# Designing a nanobody against an Acidobacteriota tetratricopeptide repeat protein

The target is a tetratricopeptide repeat protein from an Acidobacteriota bacterium, or possibly one domain of it. The site is a largely helical surface near its N-terminus, and the binder is a 117-residue nanobody, numbered sequentially rather than by an antibody scheme. All structures and outcomes here are computed, not measured, and real binding may differ.

Target sequence: MSSRIETLRSFLEASPDDCFVRYGLAQEHVKAGADEAAIEEFQRILAIDPTYQAAYYHAGRAHQRLGQNSAAGDVFERGIEMSVTNGDPHARSELEAALAELPSSN

Starting nanobody: QVQLVESGGGLVQSGDSLRLSCTASGRSLRNSITGWYRQAPGKRRELVADILPSGRTGYADSVKGRFTISRDNTKDTVYLQMNSLKPEDTAVYYCNALIKSILGEYWGKGTQVTVSS

Here is the predicted structure of the unmutated complex.
Amino acid sequence: MSSRIETLRSFLEASPDDCFVRYGLAQEHVKAGADEAAIEEFQRILAIDPTYQAAYYHAGRAHQRLGQNSAAGDVFERGIEMSVTNGDPHARSELEAALAELPSSN
Amino acid sequence: QVQLVESGGGLVQSGDSLRLSCTASGRSLRNSITGWYRQAPGKRRELVADILPSGRTGYADSVKGRFTISRDNTKDTVYLQMNSLKPEDTAVYYCNALIKSILGEYWGKGTQVTVSS
């Protein structure tokens, strides 16, 4: 009947502000190689919940795959700030490592 | 960190049923997007079924009406009930979960299902 994308989109029609389901949709776009579509969904998540640290991480990775290193750095830095606010040292460590991998930090 | 463990695979005949189980290493799948994927030899991994935290489910067209995904939160287990199995269902079946509290998407190592005609 439906793919995971179709299942997630159908749920979001009834619950458009569900950030976790939208995060799942964005991750399906990542798996399909559709990084621009994934970033659009991550941006919608962050407009609803600016503390959603996983969205910063994966949006930054998507920007990085698109060669958009400045945008990747910006979202990683915002994610680090949110991980400190959320009290989440594991997320902070992952975001800091991702930021450190970017060539512009050289 | 999170390890997904599949069980219940095996060799069966066409028309038989099997039930696959997936657990996370001591963690609940209650607030996850959990799904079953399969990969036949020489083919891409494909989604078979998924279940949302709400309990809403989705199925691939090829398994609709034959397979049922469910979650038992008291056992922290997600099941795939596979009825009316066909040789075309032969594949390694992988549990997949997206868990709200952490960054990553997790995969099990897979369980082989073989359906002879």

In the starting model, binder D50 forms a salt bridge with target R4, which also hydrogen-bonds to binder Y37 and N96. Binder L52 and R56 lie against target F11, while binder I33, P53, L98 and K100 surround target F20. Every mutation is in the binder, and each round is compared with the current lead, initially this design.

## Round 1: T34W/N96W

From what the model says, T34W/N96W likely diminishes binding. T34 in CDR1 only grazes target R4, while N96 in CDR3 hydrogen-bonds to it. The variant cannot be placed reliably. Two bulky indoles may crowd the arginine and remove a polar partner, but their effects cannot be separated.

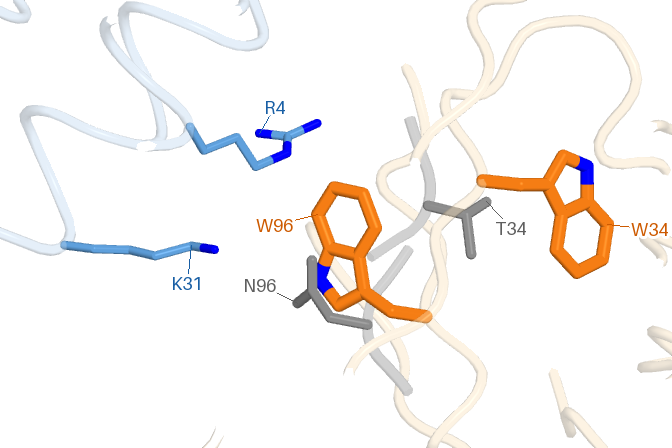
N96W and T34W near target R4 and K31, with old side chains gray, new ones orange and target residues blue. These views use one predicted model apiece and draw its polar contacts as dashes; only those that persist from model to model count as bonds in the text.

## Round 2: S54D/G58A

With S54D/G58A, predicted binding improves. Both CDR2 positions go from marginal contact to packing, D54 against target F11 and A58 against target T7. Binder I102 also reaches target Q53. Alanine's methyl plausibly fills a small gap, though either mutation could be responsible. The pair enters the current lead.

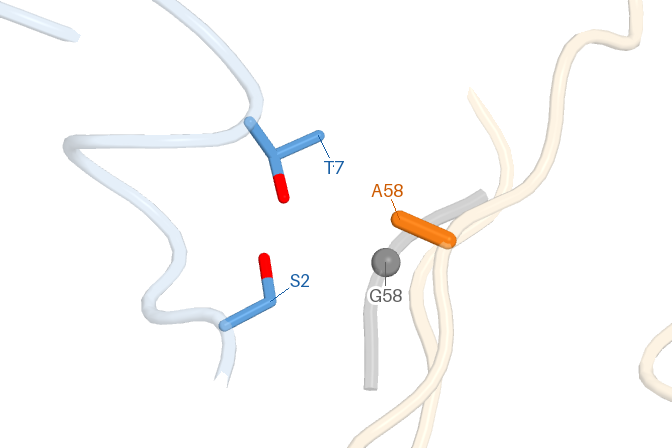
G58A with target S2 and T7.

## Round 3: L52R/L98F

Our calculations indicate that L52R/L98F strongly disfavors complex formation. L52 in CDR2 rests on target T7 and F11, and L98 in CDR3 on target F20, Y23, G24 and Q27. No dependable pose remains. A charge at the first position or a rigid ring at the second could spoil the fit.

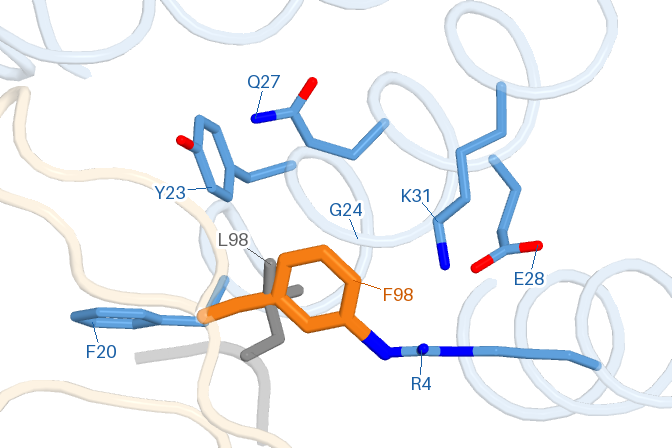
L98F among target residues including F20, Y23, G24 and Q27.

## Round 4: I33V

Flag on I33V: a predicted affinity loss. The shorter CDR1 side chain still meets target F20, and binder S101 gains a backbone hydrogen bond to target Y23. However, binder D54 leaves target F11, and binder L98 leaves target F20 and Y23. Isoleucine's extra carbon may help seat the neighboring loops.

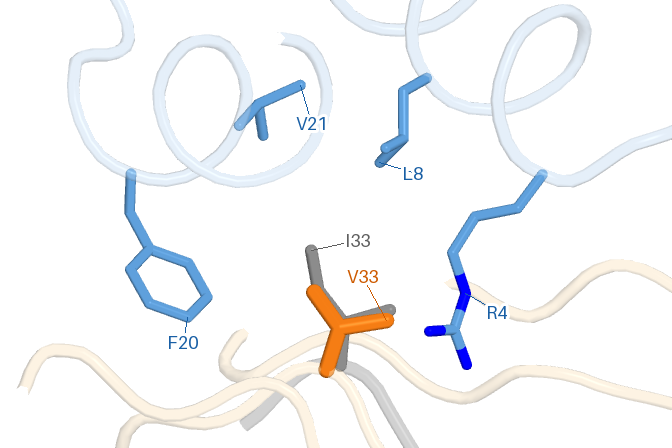
I33V with target R4, L8, F20 and V21.

## Round 5: I33R/L103I

Given I33R/L103I, the model expects greatly diminished binding. In the current lead, I33 contacts target F20 and CDR3's L103 contacts target Y57. The variant's placement is uncertain. Arginine seems a poor match for this nonpolar spot near target R4, but the altered branching at 103 may also matter.

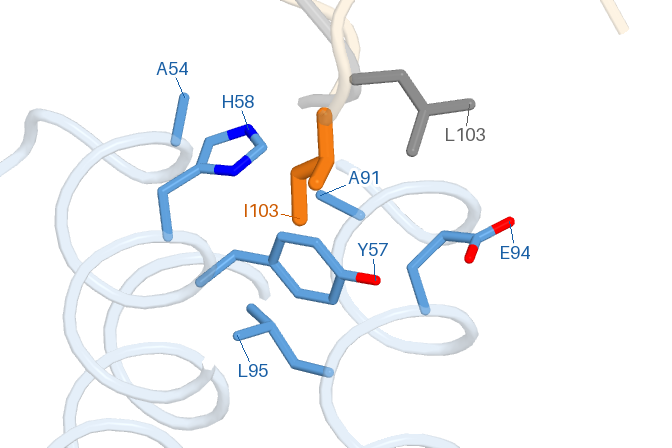
L103I among target residues including Y57, H58 and E94.

## Round 6: S32K/D50N

The model suggests that S32K/D50N weakens binding severely. S32 in CDR1 sits at the fringe of target F20, while D50 in CDR2 pairs with target R4. No trustworthy complex emerges. Asparagine lacks the charge for that salt bridge, although the added lysine could be harmful too.

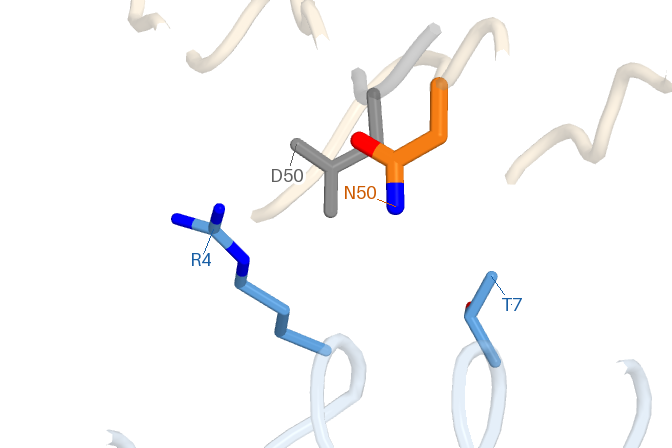
D50N with target R4 and T7.

## Round 7: S32R

With S32R, modelled binding weakens. Like serine, arginine only brushes target F20. Binder L52, A58 and I102 gain contacts with target V21, F11 and A54 respectively, while binder D54 loses target F11 and binder I102 loses target Q53. These exchanges do not clearly explain the decline.

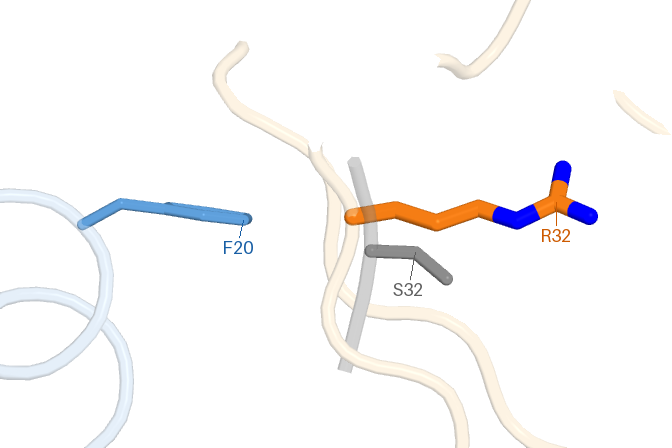
S32R beside target F20.

## Round 8: L103Y

Our calculations indicate that L103Y is roughly neutral toward complex formation. Leucine lies against target Y57, whereas tyrosine packs and hydrogen-bonds with target H90. Binder S101 gains a backbone bond to target Y23, but binder D54, L98 and I102 lose target F11, F20 and Q53 respectively. Gains and losses appear to cancel, and the current lead keeps leucine.

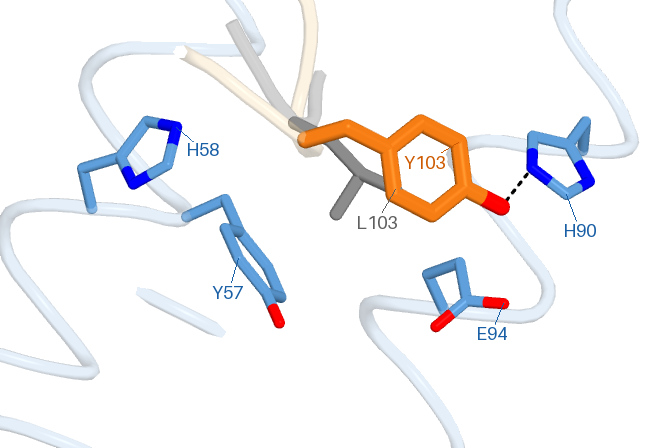
L103Y with target Y57, H58, H90 and E94.

## Round 9: I33V/D50Y

Flag on I33V/D50Y: a large predicted affinity loss. These positions serve target F20 and R4, and the mutated binder finds no convincing orientation. I33V alone keeps a pose and costs less, so the additional damage probably comes from replacing the salt-bridging aspartate with a large, neutral ring.

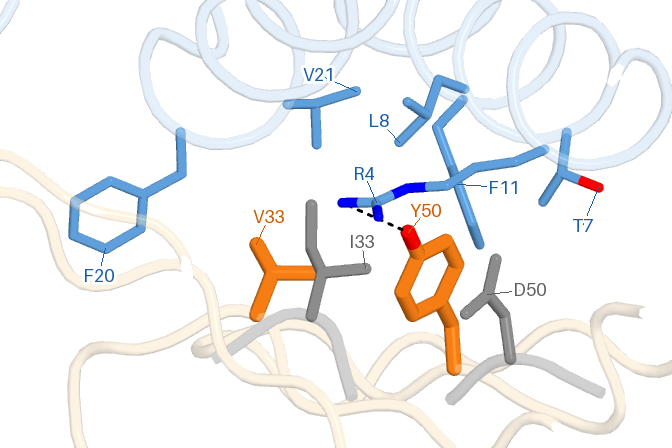
I33V and D50Y among target residues including R4, F11 and F20.

## Round 10: L52E

Given L52E, the model expects much poorer binding. Glutamate keeps leucine's contact with target F11 but not with T7, and binder D54 comes away from F11. Partly burying a carboxylate against a nonpolar ring, close to another acidic residue, is probably costly.

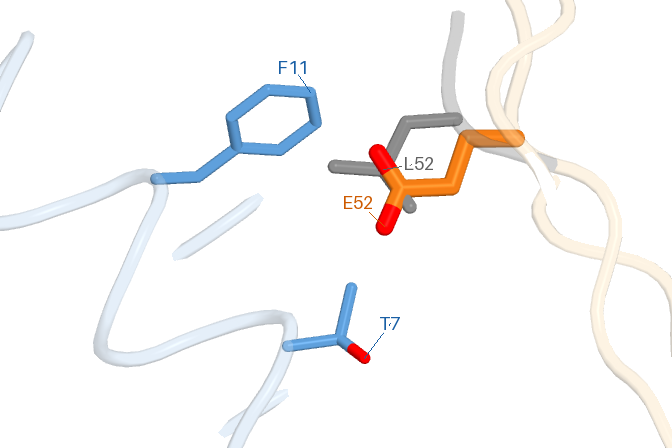
L52E with target T7 and F11.

## Round 11: G35R/I99L

From what the model says, G35R/I99L likely reduces binding sharply. G35 in CDR1 and I99 in CDR3 have only glancing contact with target R4 and F20 respectively. The resulting complex is poorly defined. A new arginine could crowd and repel R4, though I99L is not tested separately.

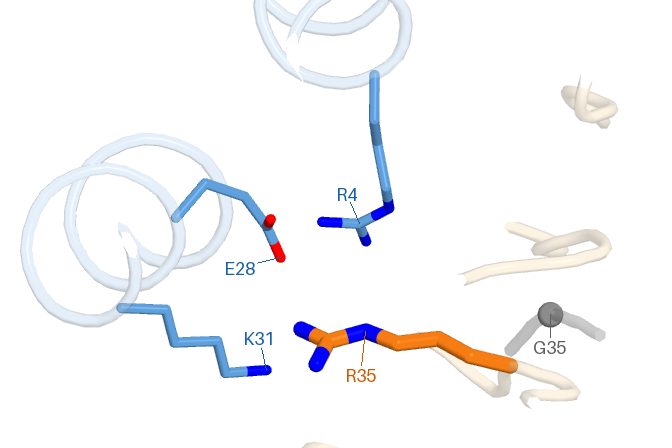
G35R with target R4, E28 and K31.

## Round 12: L52F/L98G

With L52F/L98G, predicted binding falls steeply. The leucine against target T7 and F11 becomes a larger ring, and the one spanning target F20, Y23, G24 and Q27 loses its side chain. The model settles on no reliable arrangement. Crowding, a cavity or both could be responsible.

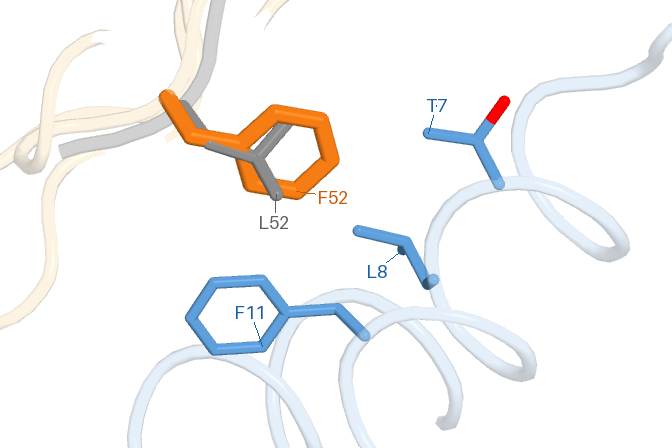
L52F, with the variant laid onto the earlier design's pose, beside target T7, L8 and F11.

## Round 13: R56Y

Our calculations indicate that R56Y favors complex formation. At this CDR2 position, arginine leans on target F11, while tyrosine lies against target T7. A broad, neutral ring may suit this lightly polar helix face better than a flexible cation. Y56 joins D54 and A58 in the current lead.

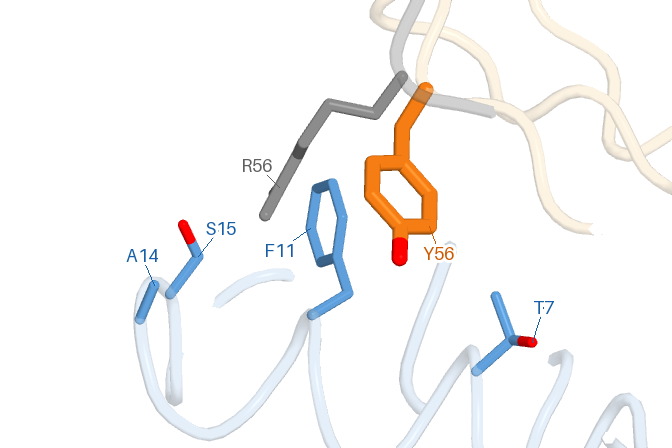
R56Y with target T7, F11, A14 and S15.

## Round 14: I33L/A58V

Flag on I33L/A58V: a computed drop in affinity. I33 now touches target R4 and F20, whereas leucine touches R4 and L8. V58 keeps alanine's contact with target T7, and binder L98 loses target Q27. Giving up F20 may matter, but valine's added bulk cannot be excluded.

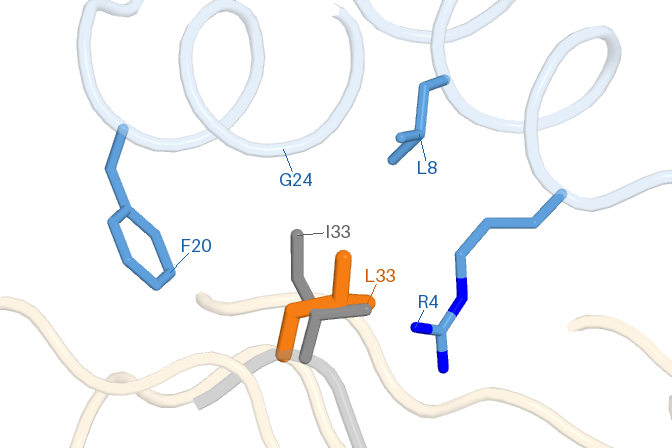
I33L with target R4, L8, F20 and G24.

## Round 15: G35Q/A58P

Given G35Q/A58P, the model expects far weaker binding. G35 lies at the edge of target R4 and A58 rests on target T7, but the variant has no well-supported pose. Glutamine may not fit where glycine does, and proline may distort the CDR2 backbone.

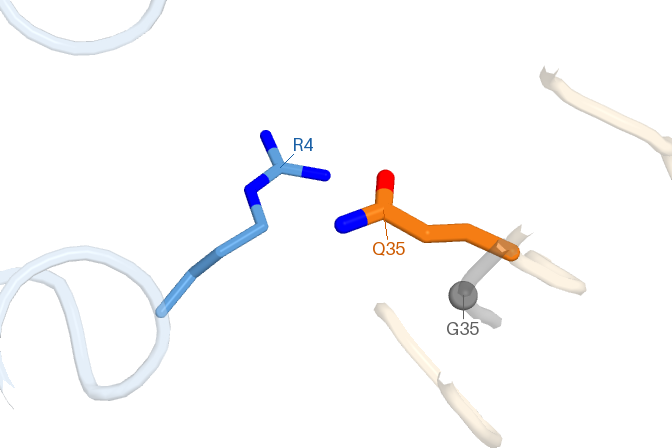
G35Q beside target R4.

## Round 16: P53Q/I102T

From what the model says, P53Q/I102T likely enhances binding greatly. Binder Q53 in CDR2 keeps proline's contact with target F20 and adds a hydrogen bond to target D18. In CDR3, I102 lies against target Q53, A54, Y57, A91, E94 and L95, with a backbone bond to H58, yet T102 makes no lasting contact.

The pose shifts. Binder L52 trades target T7 for V21, binder Y56 reaches target F11, and binder L103 reaches target F20, while binder L98 leaves target G24 and Q27. The new hydrogen bond may help, or releasing CDR3 may let the binder settle around the phenylalanines. Neither mutation is isolated, and both enter the current lead.

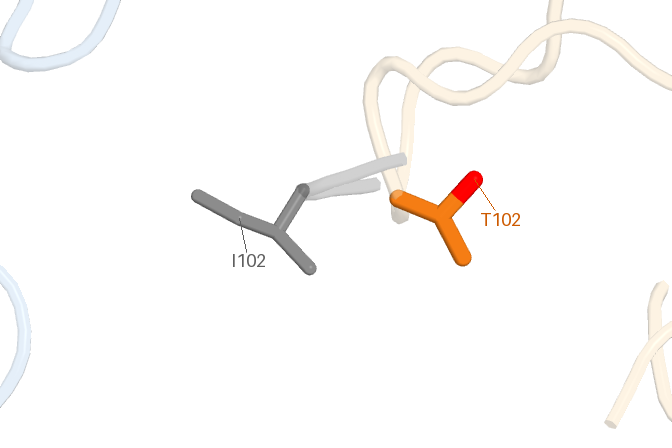
I102T, with the old binder laid onto the new pose and no target residue close enough to draw.

## Round 17: S32K

With S32K, expected binding weakens drastically. Position 32 still only skims target F20, but binder I33 loses target R4 and L8, and binder L52 loses target V21. Together with S32R, this suggests that a long, positive side chain here disturbs nearby packing without adding a useful contact.

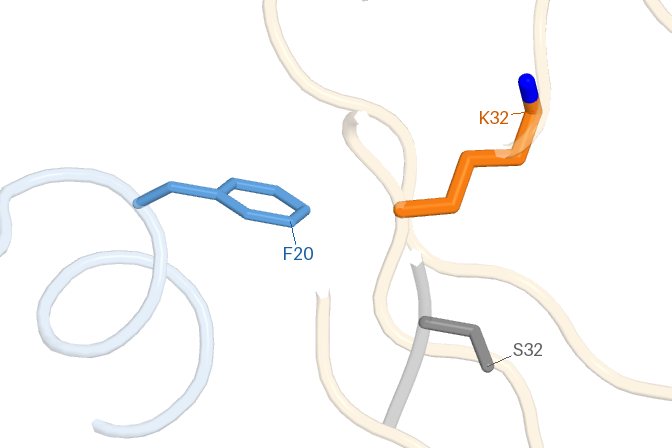
S32K beside target F20.

## Round 18: I33D/N96L

Our calculations indicate that I33D/N96L strongly disfavors complex formation. The binder adopts a different pose. D33 keeps target F20 and hydrogen-bonds to target Y52, but loses isoleucine's contacts with target R4 and L8. L96 meets F20 in place of asparagine's hydrogen bond to R4. Both positions abandon R4, which plausibly explains the loss.

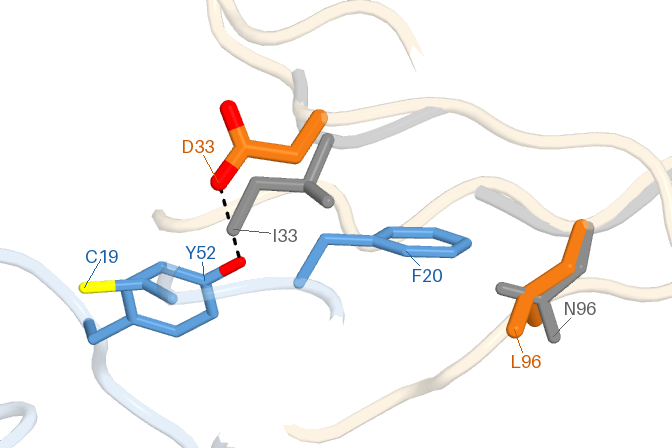
I33D and N96L, with the old binder laid onto the new pose, near target C19, F20 and Y52.

## The resulting design

The best design comes from round 16 and carries P53Q/S54D/R56Y/G58A/I102T. It is predicted to bind far better than the start, with a confidently modelled interface.

Final nanobody: QVQLVESGGGLVQSGDSLRLSCTASGRSLRNSITGWYRQAPGKRRELVADILQDGYTAYADSVKGRFTISRDNTKDTVYLQMNSLKPEDTAVYYCNALIKSTLGEYWGKGTQVTVSS

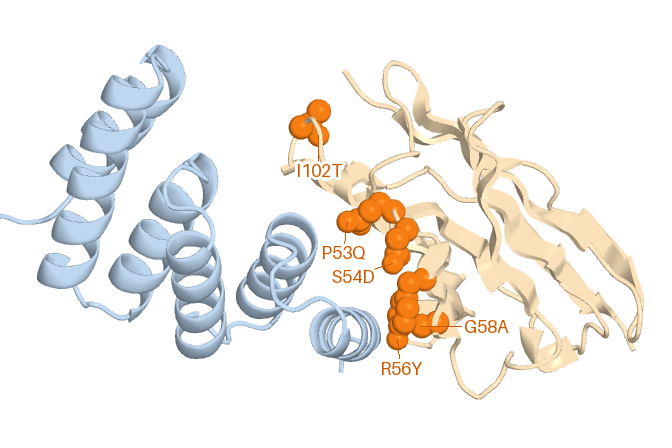
The final complex, with the target pale blue, the binder pale orange and side chains that differ from the start as orange spheres.

## What this target wants

The predictions favor a binder that encloses target R4, with an acid at binder position 50, a hydrogen-bonding amide at 96, and framework Y37 and L47 alongside. They also favor medium-sized aliphatic side chains on the nonpolar patch: binder I33 against target L8 and F20, binder L52 against target L8, F11 and V21, and binder L98 against target F20 and Y23.

Around that core, the favored binder has D54 and Y56 on target F11, a small A58 on target T7, and Q53 bonded to target D18. Of these, only Y56 is tested alone. Binder K100 and L103 also cover target F20, and binder E105 pairs with target K31 despite nearby target E28. Extensive contact from binder position 102 appears dispensable.

The predictions argue against long cations at binder position 32, shortening I33, and an acid at 52. On the weaker evidence of paired mutations, they also discourage charge at 33, bulk at 34 or 35, and replacing D50, N96 or L98.